Fitting a minibinder to a β-helix protein

How does a small protein hold a surface that is part oily and part charged? The site on this right-handed β-helix domain-containing protein from Pseudonocardiaceae mixes strands bearing nonpolar side chains with loops rich in arginine and aspartate. A binder has to displace water from it while leaving any buried polar group a partner.

The target: MAQHFKDLTAVTIEDIVIDTAGDGLVLENCRDVTIARVTINTCDGDGIRLIGCTGVTIVDCAVYGYDTGSVADGTFRYRTPWPQGGIKVLASSDVTVSAVVLEHCQGLVLDTVDDVRVRGLSMTDICGVPLTLRGKGRRLDLAEIDVCNVMSGPRAVQPDRVPAERPDQCGQCGNDDQEGDRVRQCA

The starting minibinder: MSKIEQKESVAESVISIDLDKETKEELKKLIRKAVKEDAKEYKTFSFSSILKIAIKIVQPFLKLEE

Modelled complex:
């Protein structure tokens, strides 16, 4: 169920699960909004899209590029070939993205933004480029962003395989990322 | 493909800079240079390590705009 909010001020959107084929959450011209503990499953739309917003916090959220199905004892998710989803921040300012998971979807797009802070963004099996910077961008504070695999294109349409991945990343994302754990080359 | 070439190729896969043409090319050159220097010290890489390098190059550049 897609949710499109316009002209909201001082609102909290929290503790929901959105299963949709299209966009999950779209905020247009909103101010002082908190999006917390929202899980979005979508295949053909953005997980979260901000347009012309100011003062938005996205915290403890997840976007999954999956369709849903069910088995006798519950619900399962399956991968779509090349989902559109992710998080897009357009023409917005004072945005915080914290403790967010993106899996098997598009990454984070920052287009024409000011004062954006990212902390704790975990991206797995990204169908495209994890981070896109577009337009004018100022005062970006981007840290604690981890990527476990980037899908290499529509080879995901193969019935029994996902696109090629770098070995050893998905099971232990960032195993080699800390300088103390990285193998140094001999001088 | 050499390890240096592999790391440089991964950088293009993890960050997209779609600014004006001159800024885009300057940042791409700086990122490639930083990845090449990292390859002199470390045998291994990951998408996260390469993205961190790219962010270190891009973030200060954009902070200078006010």
């Amino acid at each position: 169920m897609a949710q499109h909010f316009k002209d909201l001020t001082a609102v909290t959107i929290e503790d929901i699960v959105i299963d949709t084929a299209g966009d999950g959450l779209v905020l247009e011209n909103c101010r002082d909004v908190t999006i917390a503990r929202v899980t979005i499953n979508t295949c053909d739309g953005d997980g979260i899209r901000l347009i012309g917003c100011t003062g938005v916090t996205i915290v403890d959220c997840a976007v999954y590029g999956y369709d849903t199905g069910s088995v006798a004892d519950g619900t399962f998710r399956y991968r779509t070939p090349w989902p559109q989803g992710g998080i897009k921040v357009l023409a917005s300012s004072d945005v915080t993205v914290s403790a967010v998971v993106l899996e098997h979807c598009q990454g984070l797009v920052l287009d024409t933004v000011d004062d954006v802070r990212v902390r704790g963004l975990s991206m797995t099996d990204i169908c495209g480029v994890p981070l896109t910077l577009r337009g004018k961008g100022r005062r970006l504070d981007l840290a604690e962003i981890d990527v476990c695999n980037v899908m290499s294109g529509p080879r995901a349409v193969q019935p029994d395989r996902v696109p090629a991945e770098r070995p050893d990343q998905c099971g232990q994302c960032g195993n080699d990322d800390q300088e103390g754990d990285r193998v140094r080359q001999c001088a | 493909m050499s390890k240096i070439e592999q790391k440089e190729s991964v950088a293009e896969s993890v960050i997209s800079i779609d600014l004006d043409k001159e800024t885009k090319e300057e940042l791409k050159k700086l990122i490639r240079k930083a990845v090449k220097e990292d390859a002199k010290e470390y045998k291994t890489f990951s998408f996260s390590s390469i993205l961190k390098i790219a962010i270190k190059i891009v973030q200060p550049f954009l902070k200078l705009e006010e």

All structures and binding effects here come from computation, with nothing measured. Each trial alters the incumbent, the best design so far, initially the starting minibinder. Binder positions run to 66, and residues numbered above 100 belong to the target.

1. Problem: Imagine a binder that differs from the incumbent only by I15L, K40I and F45Q. How would its affinity compare? Solution: Predicted affinity is lower. In the incumbent, I15 on the binder's strand rests against target L131, K40 in helix 2 grazes Q185, and loop residue F45 brushes R166 and R182. The variant cannot be placed reliably on the target. Leucine may suit a strand less than β-branched isoleucine does, but no single substitution can be blamed.

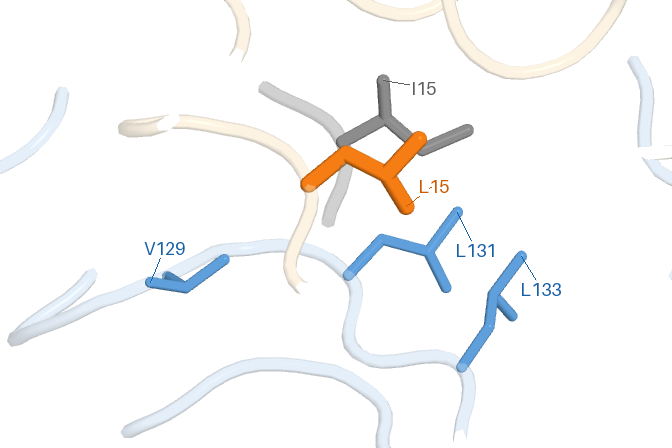
I15L beside target V129, L131 and L133, with the old side chain gray, the new one orange and target residues blue, as in all close-ups. Dashes in these pictures mark polar contacts in a single prediction; the discussion ignores those that don't recur across predictions.

2. Problem: Judge the L51S variant: does binding drop? Solution: Yes, it is predicted to drop. L51 in helix 3 lies against target L131 and I145, and with serine no dependable binding arrangement emerges. A small hydroxyl side chain probably leaves this oily patch poorly covered.

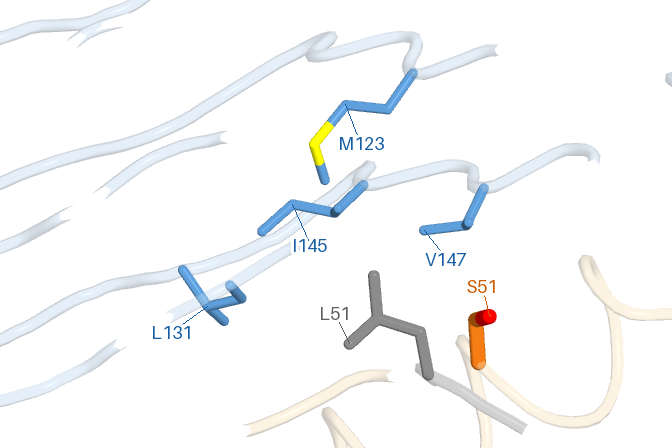
L51S with target M123, L131, I145 and V147.

3. Problem: Does combining K7E, A39P and Q59H sacrifice binding strength? Solution: Yes, predicted strength is sacrificed. K7 in helix 1 sits near the like charge of target R182, and the backbone of A39 hydrogen-bonds to Q185. Q59 in helix 3 touches L140 and D141 and hydrogen-bonds to the L142 backbone. The variant's placement is uncertain. Glutamate could relieve the repulsion, but proline may disturb helix 2 and histidine may miss glutamine's bond; these effects cannot be separated.

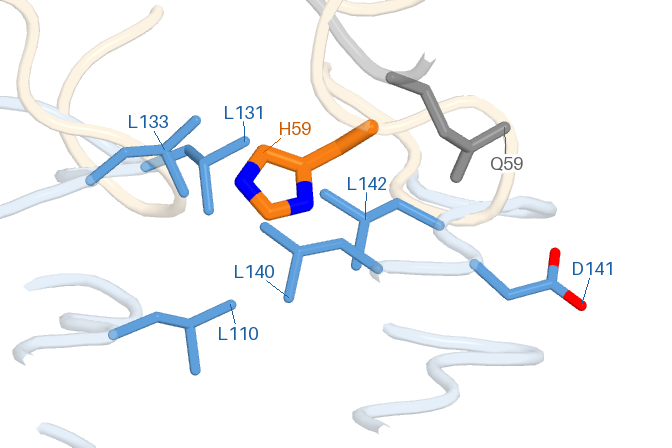
Q59H, overlaid on the incumbent's pose, near target L140, D141 and L142.

4. Problem: Imagine the incumbent with only Q59F. How would its affinity compare? Solution: Predicted affinity is lower, and the model settles on no clear complex. Phenylalanine could in principle cover target L140, but its ring cannot replace glutamine's hydrogen bond to the L142 backbone, which may explain the loss.

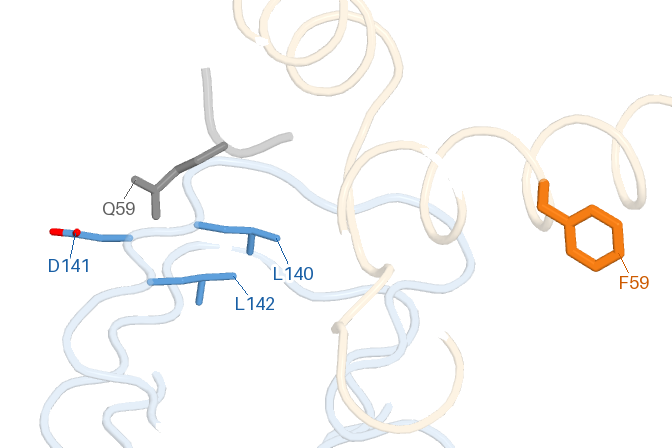
Q59F, overlaid on the incumbent's pose, with target L140, D141 and L142.

5. Problem: Judge K43R: does binding drop? Solution: Yes, the computed binding drops. Loop residue K43 pairs backbone to backbone with target V183 and leans on V183 and Q185. The arginine variant has no trustworthy placement. Since arginine keeps both the charge and the backbone groups, the contacts do not explain this result.

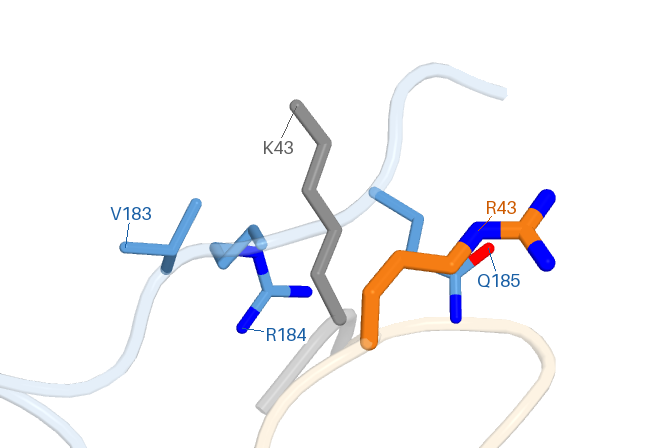
K43R, overlaid on the incumbent's pose, with target V183, R184 and Q185.

6. Problem: Does Q59E sacrifice binding strength? Solution: Yes, modelled strength falls, and the binder's position becomes uncertain. Glutamate has nearly glutamine's shape, but it cannot donate a hydrogen bond to the backbone of target L142, and it brings negative charge near D141. Either could account for the loss.

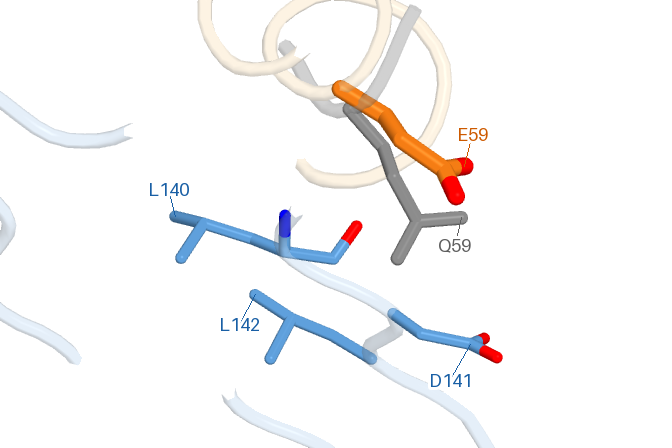
Q59E, overlaid on the incumbent's pose, with target L140, D141 and L142.

7. Problem: Suppose the only change is L62H. How would affinity compare? Solution: Expected affinity is lower. L62, late in helix 3, contacts target L140, whereas the histidine variant finds no convincing fit. A flat, polar ring is probably a poorer neighbour for that leucine.

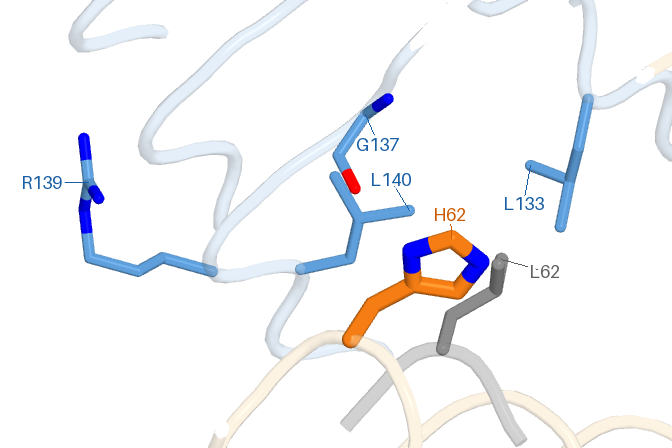
L62H with target L133, G137, R139 and L140.

8. Problem: Judge I15V together with I55V: does binding drop? Solution: Yes, a drop is predicted. Both isoleucines touch target L131, and I55 in helix 3 also reaches L142. The variant cannot be positioned with any assurance. Each valine is one carbon smaller, which may loosen the nonpolar fit, though either substitution could be responsible.

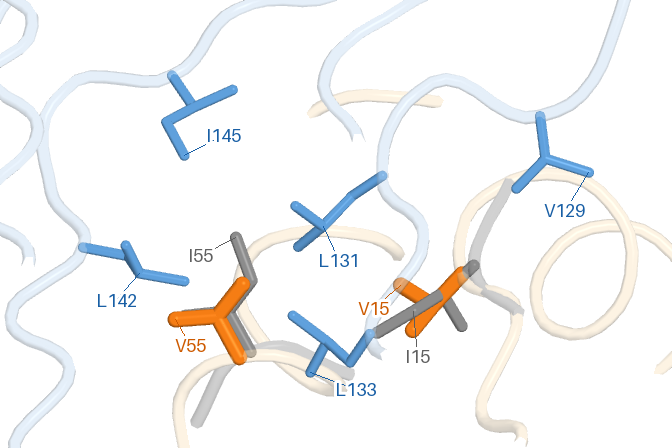
I15V and I55V with target V129, L131, L133, L142 and I145.

9. Problem: Does F47Q sacrifice binding strength? Solution: No, predicted strength improves greatly, and this variant becomes the incumbent. F47 in helix 3 lies against target V147, N149, V150 and Q169. Glutamine stays against N149 and V150 and hydrogen-bonds to the backbone of both, suggesting that this loop offers polar groups a phenyl ring cannot satisfy. Elsewhere, binder S48 gains a hydrogen bond to D146 and L19 meets L133, while L51 loses touch with I145.

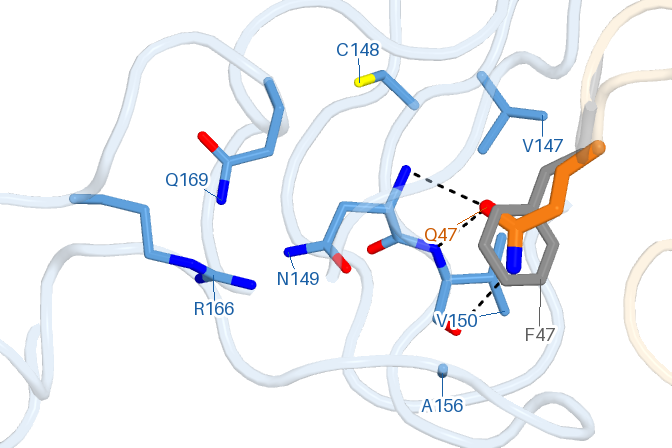
F47Q with target V147, N149, V150 and Q169 among the surrounding residues.

10. Problem: Imagine the incumbent with Q6R, K7I and L19Y. How would its affinity compare? Solution: Predicted affinity is higher, and all three are carried forward. Helix 1 positions 6 and 7, previously without lasting contacts, now meet target V157. In the binder's loop, Y19 keeps leucine's contacts with L133 and R134 and extends to G135 and K136. The binder shifts, gaining a salt bridge from D38 to R166 but losing the Q47–N149 and S48–D146 hydrogen bonds. Broader coverage plausibly helps, though the credit is shared.

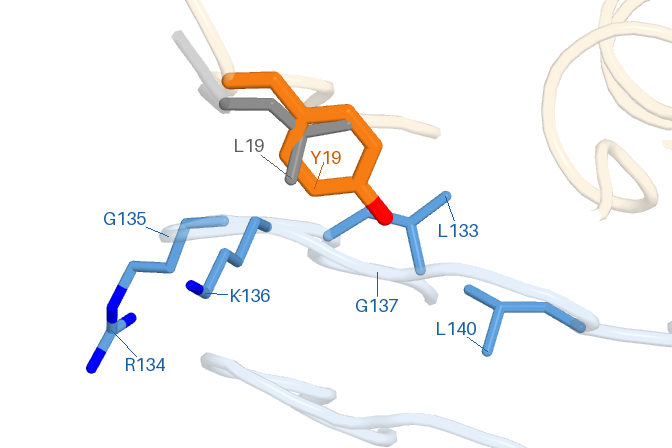
L19Y with target L133, R134, G135 and K136 among its neighbours.

11. Problem: Judge S13A with P60E: does binding drop? Solution: No, it is predicted to climb sharply, giving a new incumbent. Position 13 in helix 1 only skims the target, near G128–P130 and V150, and alanine no longer brushes G153 and P154. Position 60 makes no lasting contact before or after. The binder shifts again, restoring the Q47–N149 and S48–D146 bonds and bringing V58 onto L133, while the D38–R166 bridge and a little packing disappear. The substituted residues' own contacts do not explain the gain. Alanine favors helices and proline disrupts them, so the benefit may lie in the binder's fold.

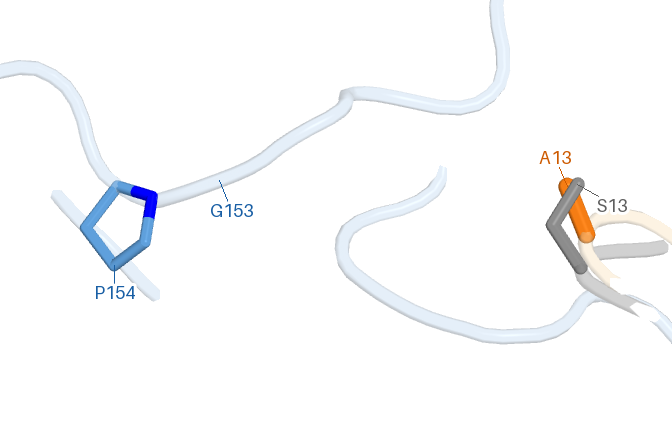
S13A with target G153 and P154.

12. Problem: Does S48T sacrifice binding strength? Solution: No, predicted strength is roughly preserved, and the incumbent stays. Threonine keeps this helix 3 position's hydrogen bond to the backbone of target V147, but merely touches D146 where serine bonds to it. The binder moves and K52 loses its salt bridge to D146, so those bonds to the aspartate appear dispensable in this variant.

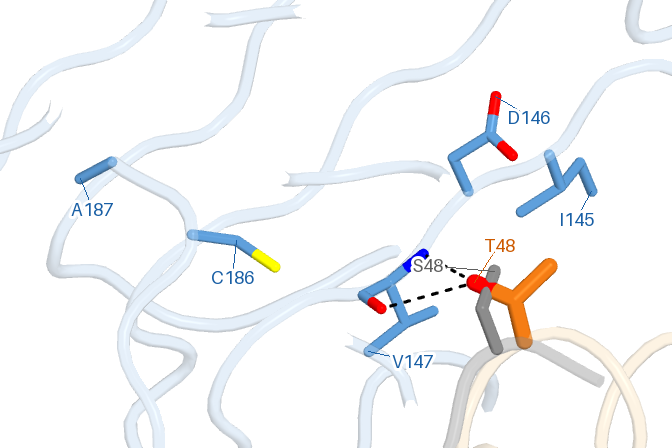
S48T with target I145, D146 and V147 among the nearby residues.

13. Problem: Imagine a version differing only by Q59I. How would its affinity compare? Solution: Predicted affinity is far lower, with no credible placement. The incumbent's Q59 nestles against target L140, D141 and L142 and still bonds to the L142 backbone. Isoleucine, like phenylalanine and glutamate, lacks a side-chain donor. Histidine, tried only in combination, has one but a different reach. Together these suggest a need for a precisely placed amide.

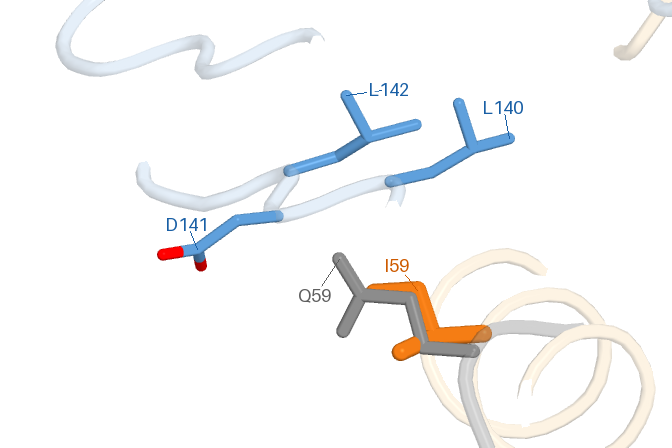
Q59I, overlaid on the incumbent's pose, with target L140, D141 and L142.

14. Problem: Judge S9K, D18Q and T23S together: does binding drop? Solution: No, computed binding climbs, and the incumbent takes all three. Position 9 stays without a regular target partner. Loop residue Q18 keeps aspartate's backbone bond to L133 and its contact with R134. In helix 2, S23 hydrogen-bonds to K136, where threonine had no lasting contact, and as the binder shifts, D20 forms a salt bridge with the same lysine. Engaging K136 is a plausible cause, but no substitution is isolated.

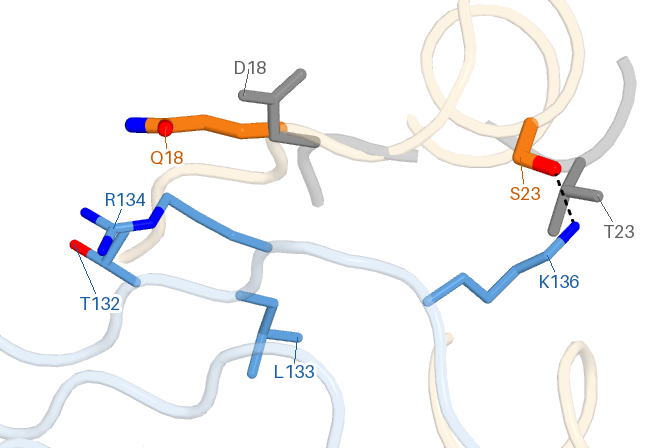
D18Q and T23S with target T132, L133, R134 and K136.

15. Problem: Does F61M sacrifice binding strength? Solution: Yes, a great deal of predicted strength is lost, and the incumbent stands. F61 in helix 3 only grazes target K136, and methionine makes no lasting contact. Yet the binder shifts: D20 and S23 both release K136 and S16 leaves V129, losses that new contacts from Y19, S48 and K52 apparently fail to offset. The ring may brace the binder's own structure.

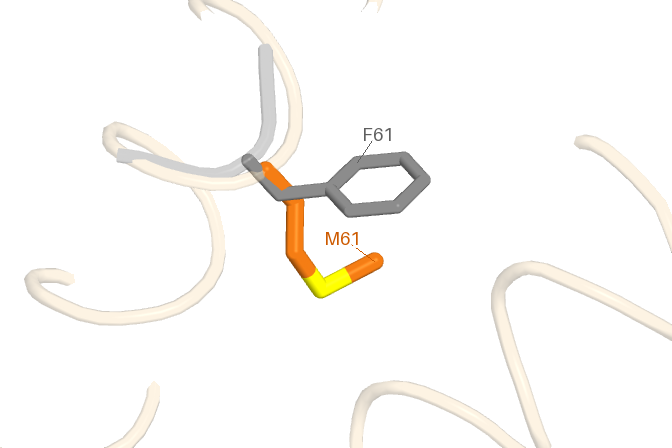
F61M, with the old binder overlaid on the new pose and no target residue close enough to draw.

The best design overall comes from trial 14 and carries Q6R, K7I, S9K, S13A, D18Q, L19Y, T23S, F47Q and P60E. Its interface is modelled with confidence, and its predicted binding far exceeds that of the start.

Its sequence: MSKIERIEKVAEAVISIQYDKESKEELKKLIRKAVKEDAKEYKTFSQSSILKIAIKIVQEFLKLEE

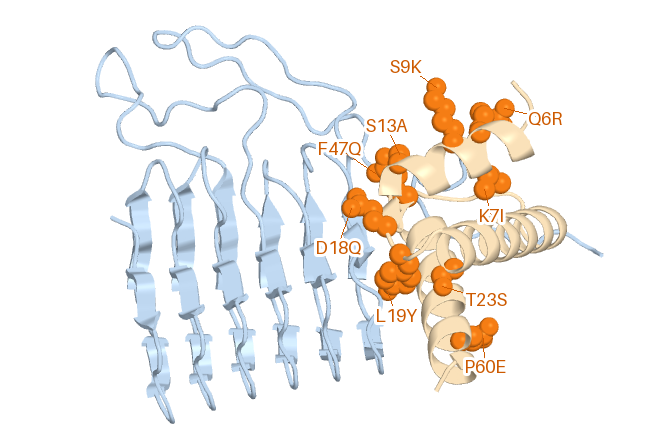
The whole final complex, with the target pale blue, the binder pale orange and side chains that differ from the start as orange spheres.

What, then, does this target want? The predictions favor backbone pairing at two places: binder V14, S16 and Q18 with target L131 and L133, and binder E41 and K43 with V183 and Q185. Beside the first, they favor aliphatic side chains at 15, 51, 55 and 62, covering L131, L140, L142 and I145. Where the target exposes backbone, they favor glutamine, at 47 for N149 and V150 and at 59 for L142, with serine or threonine at 48 for V147. Around the edge, Y19, D20 and S23 engage K136, while acidic D38 and E41 meet R182 and R184. A13 and E60 are favored as a pair.

The predictions argue against replacing Q59, putting polar residues at 51 or 62, trimming both I15 and I55, and restoring phenylalanine at 47. They also disfavor K43R and F61M, however conservative those look.